Sequence variants of a nanobody designed against a YdhG-like protein

The target is a YdhG-like domain-containing protein from Stappiaceae.

Target sequence: MDALPPQAAGSLERLRQVILQTVEDDPAISQPIETLKWGEIAFVPTARSGGTTLRIAWKKKKPDFVGLFFHCGTNVSEQIDQFVPKECELDGRRGALFPLAKPLPEAAIKMIAALVLTYRRR

Starting nanobody, numbered sequentially along the chain: EVQLVESGGRLVRTGGSLRLSCAASGFIDSIGLMGWFRQAPGKEREVVAAIIVRHRVTWHADFVKGRFTISRDNAKNTVYLQMNSLKPEDTAVYYCAAGPRLSRGSSEDYWGQGTQVTVSS

All structures and changes in binding described here are computed predictions, not measurements.

In trial 1, the CDR3 edit Arg104→Pro performs on a par with the starting sequence in silico. Both residues only graze target Gln82, so the charge and flexibility of the arginine appear to contribute little. The starting design remains the parent sequence, on which the next edit is made.

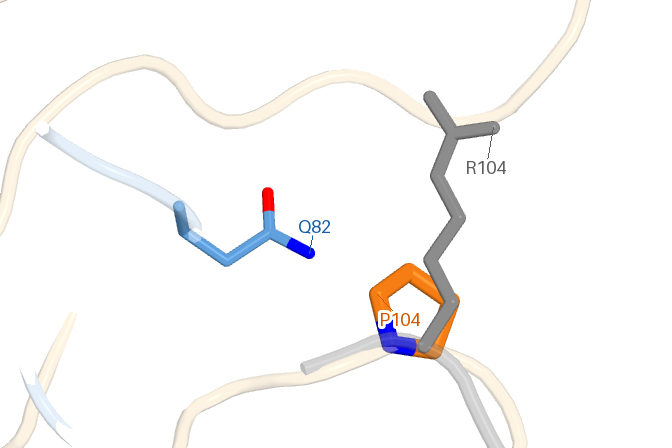
Arg104→Pro beside target Gln82, with the old side chain in gray, the new one in orange and the target residue in blue. The close-ups each come from a single predicted structure, whose polar contacts are dashed; a bond that most other predictions lack is treated as absent in the text.

Trial 2 combines Gly32→Ile in CDR1 with Gly105→Arg in CDR3 and outperforms the parent sequence in silico. Neither glycine has a persistent target contact. Ile32 lightly touches target Gln79 and Leu115, while Arg105 has no regular partner in this model. Elsewhere, binder Arg101 comes to rest against target Gln79, and binder Arg54 is no longer near the like charge of target Arg120. Added packing and reduced repulsion may both help, but the effects of the edits cannot be separated. Both are carried forward.

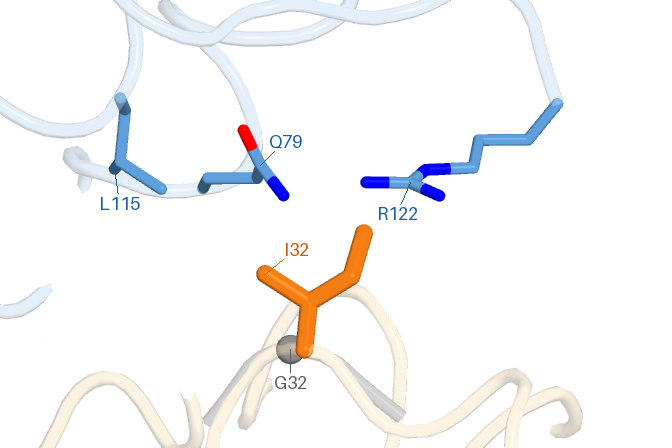
Gly32→Ile with target Gln79, Leu115 and Arg122.

Trial 3, Ile28→Thr in CDR1, leaves predicted performance essentially unchanged. Neither side chain engages the target, which probably explains why a smaller, more polar residue is tolerated. Binder Leu33 gains packing against target Phe83 without evident benefit, and the edit is not kept.

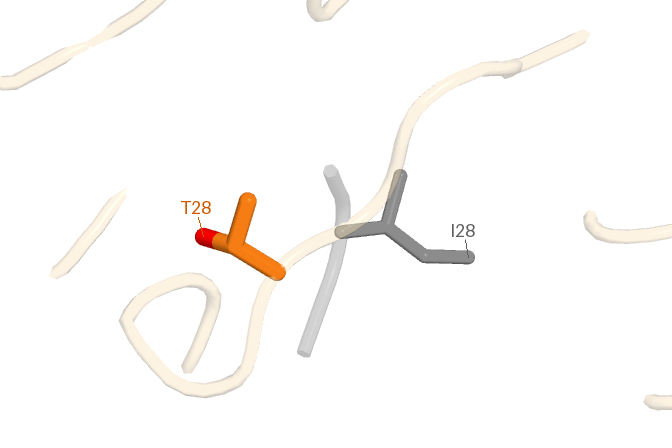
Ile28→Thr, with no target residue near enough to be shown.

With Trp59→Ile in CDR2, trial 4 underperforms the parent sequence in silico. The tryptophan lies against target Phe83, Ala107 and Met111 and forms a hydrogen bond to the Phe83 backbone. Isoleucine keeps these neighbours and also reaches target Ala108, but its side chain cannot donate a hydrogen bond. The site therefore seems to reward the indole's polar NH or its broad ring in addition to simple hydrophobicity. Trp59 is retained.

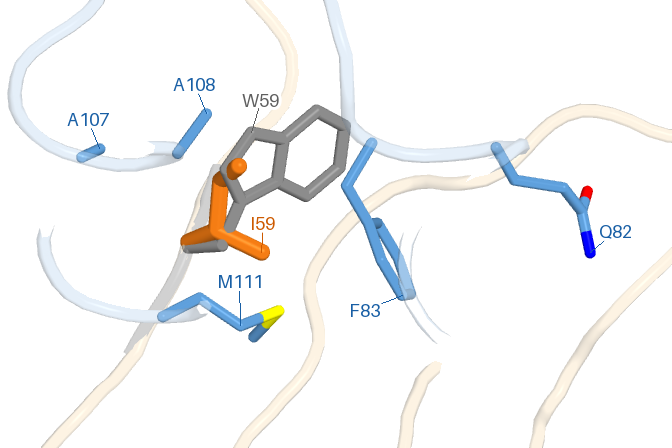
Trp59→Ile among target Gln82, Phe83, Ala107, Ala108 and Met111.

Trial 5 introduces Pro100→Arg in CDR3 and roughly matches the parent sequence in silico. The hydrogen bond from this position to target Gln79 uses the binder's backbone and survives the substitution. The new positive charge sits close to target Arg122, with no apparent net cost. The edit is not adopted.

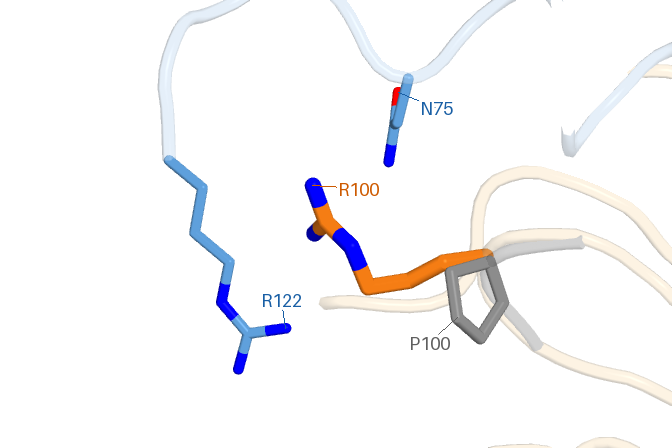
Pro100→Arg with target Asn75 and Arg122.

In trial 6, Ser103→Leu in CDR3 underperforms in silico. Serine brushes target Gln82, and leucine makes only glancing contact with that residue and target Glu78. Meanwhile, binder Arg101 loses its packing against target Glu78 and Gln79. The bulkier side chain may disturb the neighbouring part of the loop while burying little surface of its own. Ser103 stays.

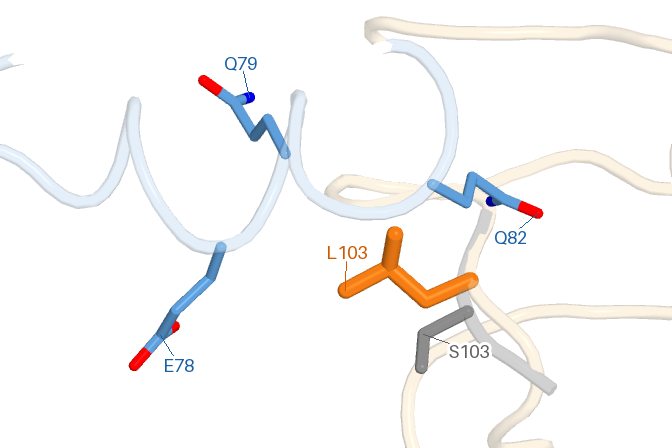
Ser103→Leu near target Glu78, Gln79 and Gln82.

Pro100→Lys, in trial 7, is about level with the parent sequence in silico. As with arginine, the backbone hydrogen bond to target Gln79 persists, suggesting that main-chain placement matters more here than the proline ring does. The parent sequence is unchanged.

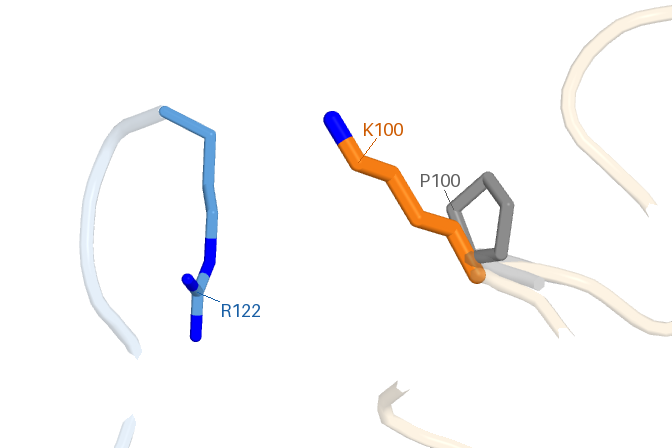
Pro100→Lys beside target Arg122.

Trial 8 makes the CDR3 edit Arg101→Val, which outperforms the parent sequence in silico. Arginine lies along target Glu78 and Gln79 and forms a salt bridge with Glu78, whereas valine keeps only the packing against Glu78. The contacts alone do not explain the gain. One possibility is that a short, branched residue settles on this helix at a lower entropic cost, while an exposed salt bridge is worth little in competition with water. Val101 is carried forward.

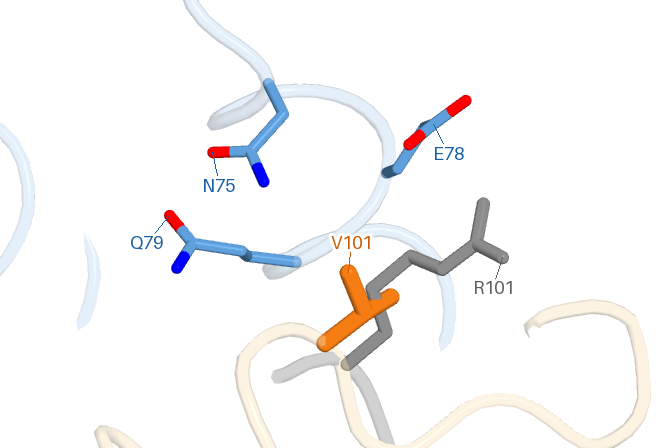
Arg101→Val with target Asn75, Glu78 and Gln79.

In trial 9, the variant carrying Asp109→Thr in CDR3 outperforms the parent sequence in silico. Neither residue holds a contact with the target. The change seen elsewhere brings binder Glu108 near target Glu78, a pairing of like charges that would ordinarily be unfavourable, so the contacts leave this result unexplained. Thr109 joins the parent sequence.

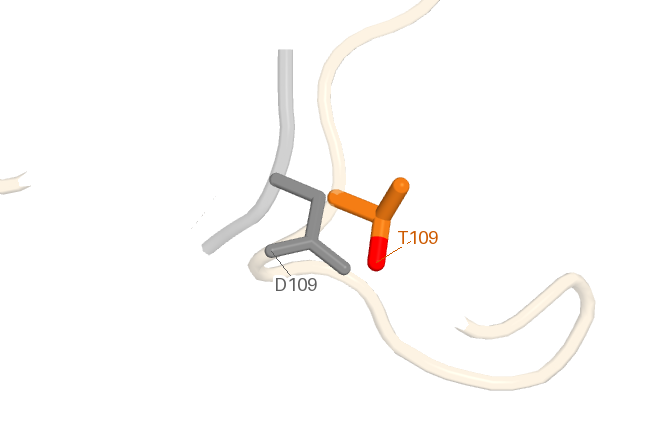
Asp109→Thr, with no target residue within drawing range.

Trial 10, Asp29→Glu in CDR1, makes no appreciable difference in silico. The edit preserves the negative charge and lengthens a side chain that has no lasting contact with the target in either form. It is not retained.

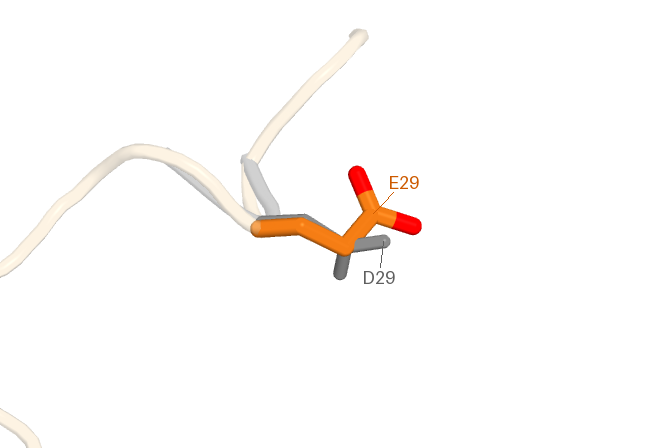
Asp29→Glu, with no target residue close enough to appear.

Trial 11 pairs Ile52→Leu in CDR2 with Arg104→Pro in CDR3 and performs much like the parent sequence in silico. Ile52 rests on target Met111 and Leu115, while leucine rests on target Ala114 and Leu115, apparently trading one nonpolar contact for another. Pro104 skims target Gln82, which Arg104 does not consistently reach in this background. A salt bridge that binder Arg105 makes with target Asp81 in the current parent sequence is lost. Neither edit is kept.

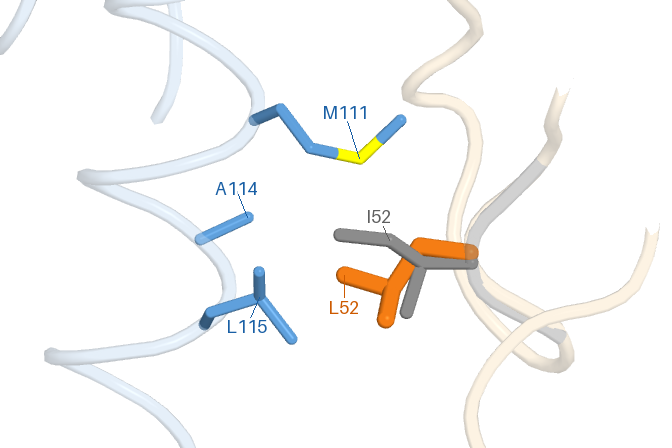
Ile52→Leu against target Met111, Ala114 and Leu115.

Trial 12, combining Leu33→Tyr in CDR1 with Val101→Ile in CDR3, underperforms by a wide margin in silico. Leu33 lightly contacts target Gln79, Phe83 and Met111; tyrosine presses against them and hydrogen-bonds to the Gln79 backbone. Binder His55 and Leu102 also gain packing, against target Ala114 and Phe83 respectively. However, Ile101 loses the valine's contact with target Glu78, and binder Pro100 loses its hydrogen bond to target Gln79. The salt bridges from binder Arg105 to target Asp81 and from binder Glu108 to target Arg122 also disappear. Loosening of CDR3 plausibly outweighs the new contacts, although either edit could be responsible. Both are discarded.

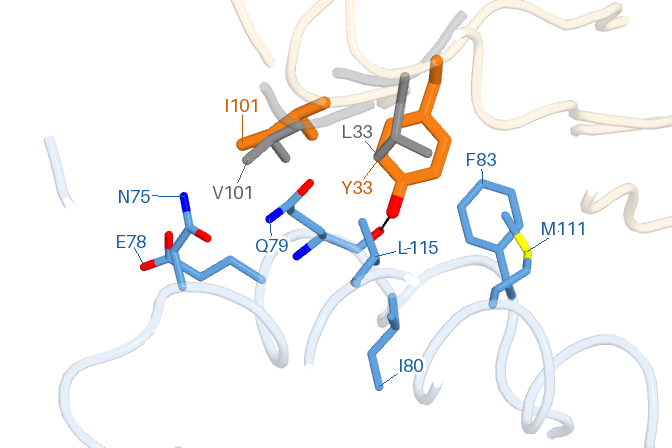
Leu33→Tyr and Val101→Ile with target residues including Glu78, Gln79, Phe83 and Met111.

In trial 13, Ile32→Glu in CDR1 underperforms the parent sequence in silico. In place of the isoleucine's light contact with target Gln79 and Leu115, glutamate leans on Leu115 and forms a salt bridge with target Arg120. The nanobody shifts, bringing its Leu33 onto target Met111 and Leu115 and its Phe37 onto target Gln82. At the same time, binder Trp59 loses its packing against target Phe83, binder Val101 leaves target Glu78, and binder Arg105 no longer pairs with target Asp81. The new salt bridge may favour a placement that fits less well overall. Ile32 is retained.

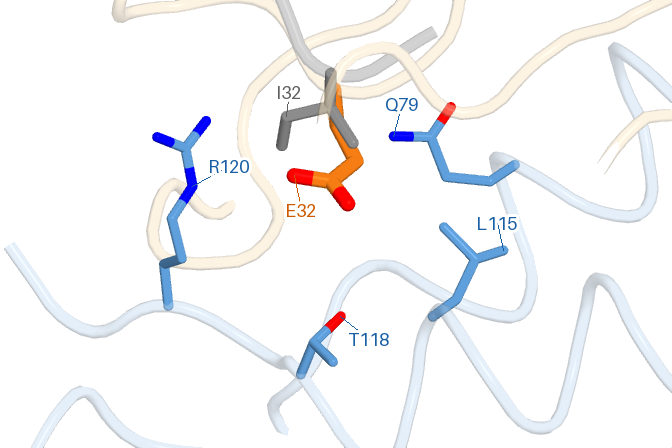
Ile32→Glu with target Gln79, Leu115, Thr118 and Arg120.

Arg54→Gly in CDR2, the edit in trial 14, outperforms the parent sequence in silico. Both residues make only marginal contact with target Ala28, and binder Arg56 loses a backbone hydrogen bond to target Asp26, so no new interaction accounts for the result. Glycine may let the loop turn with less strain, or it may help to remove a long, charged side chain that lacks a partner. Gly54 is carried forward.

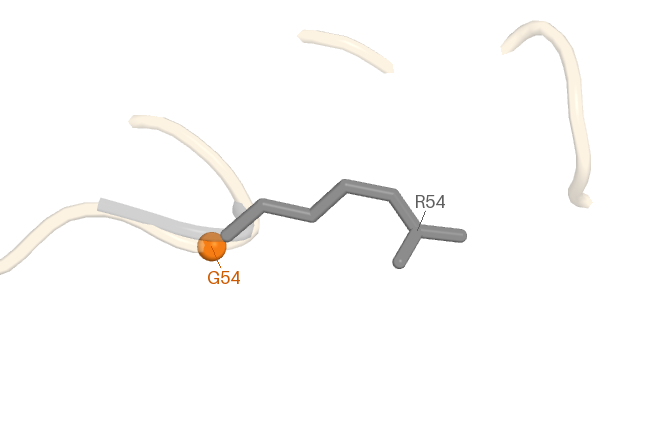
Arg54→Gly, with no target residue sufficiently near to be drawn.

Trial 15 introduces Ile32→Phe and underperforms in silico. The isoleucine's slight contacts with target Gln79 and Leu115 vanish, and the aromatic ring finds no stable replacement. Taken with the glutamate variant, this suggests that the position suits a moderately sized aliphatic residue better than a ring or an acid. The edit is dropped.

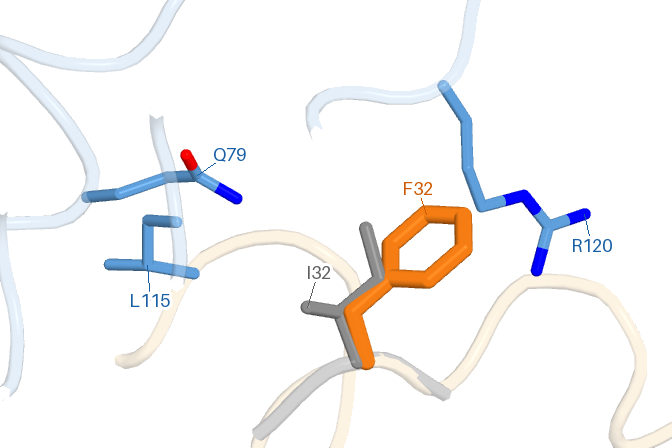
Ile32→Phe with target Gln79, Leu115 and Arg120.

In trial 16, Trp59→Met together with Pro100→Leu greatly underperforms the parent sequence in silico. Methionine lies against target Pro85 and Ala107, giving up the tryptophan's hydrogen bond and its packing against target Phe83 and Met111. Leu100 merely grazes target Gln79, without the backbone hydrogen bond. The nanobody repositions so that its Ile32, Leu33 and Phe37 meet target Gln79, Leu115 and Gln82 respectively, while its Val101 and Glu108 move away from target Glu78. Losing the tryptophan probably contributes, given trial 4, but the share of each edit is unresolved. Neither is kept.

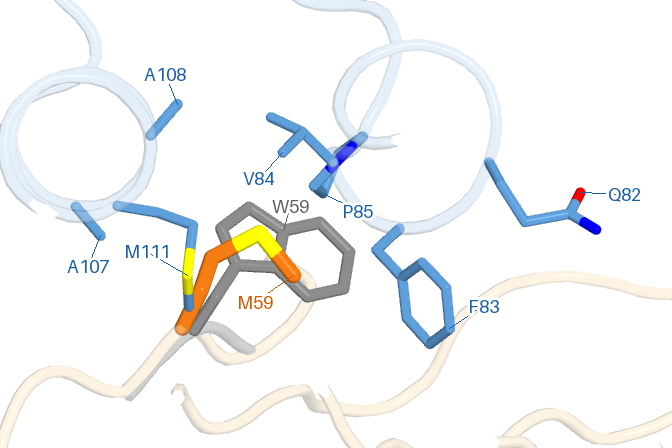
Trp59→Met amid target residues including Phe83, Pro85, Ala107 and Met111.

The best design overall is that of trial 14, which carries Gly32→Ile, Arg54→Gly, Arg101→Val, Gly105→Arg and Asp109→Thr. It far outperforms the starting sequence in silico, and its interface is predicted with confidence.

Final nanobody sequence: EVQLVESGGRLVRTGGSLRLSCAASGFIDSIILMGWFRQAPGKEREVVAAIIVGHRVTWHADFVKGRFTISRDNAKNTVYLQMNSLKPEDTAVYYCAAGPVLSRRSSETYWGQGTQVTVSS

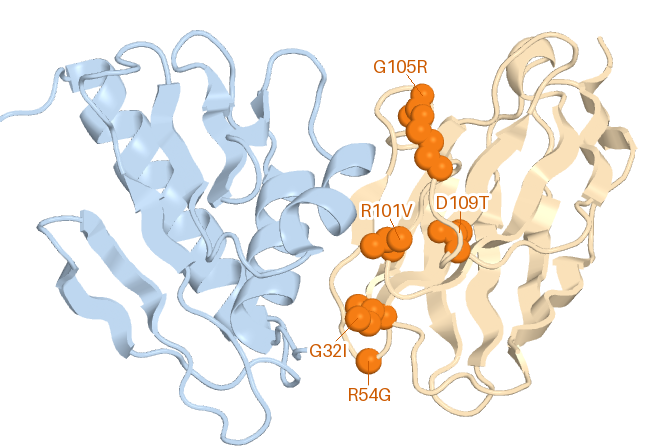
The whole final complex, with the target in pale blue, the nanobody in pale orange and side chains that differ from the start as orange spheres.

For this target, the predictions favour a binder that covers the nonpolar helical surface formed by target Phe83, Ala107, Met111 and Leu115. Tryptophan is preferred at binder position 59, where it combines broad packing with a hydrogen bond to the target Phe83 backbone. Aliphatic residues complete the patch: binder Leu33 and Ala50 on target Phe83, binder Val57 on target Lys110 and Met111, and isoleucine or leucine at binder position 52 on target Leu115. Alongside, binder His55 hydrogen-bonds to target Asp26 and binder Arg56 rests on target Pro27, although no trial varies these two residues.

In CDR3, the predictions favour a backbone hydrogen bond from position 100 to target Gln79, which proline, arginine and lysine all support, and a compact valine at position 101 against target Glu78 and Gln79. Binder Glu108 adds a salt bridge to target Arg122 despite lying near target Glu78. At the binder's margins, Ile32, Gly54 and Thr109 are favoured even with little or no direct contact. Predicted binding argues against replacing binder Trp59, placing leucine at position 103, placing glutamate or phenylalanine at position 32, or combining Tyr33 with Ile101. More generally, it disfavours new contacts that come at the expense of the CDR3 loop's seating on the target helix.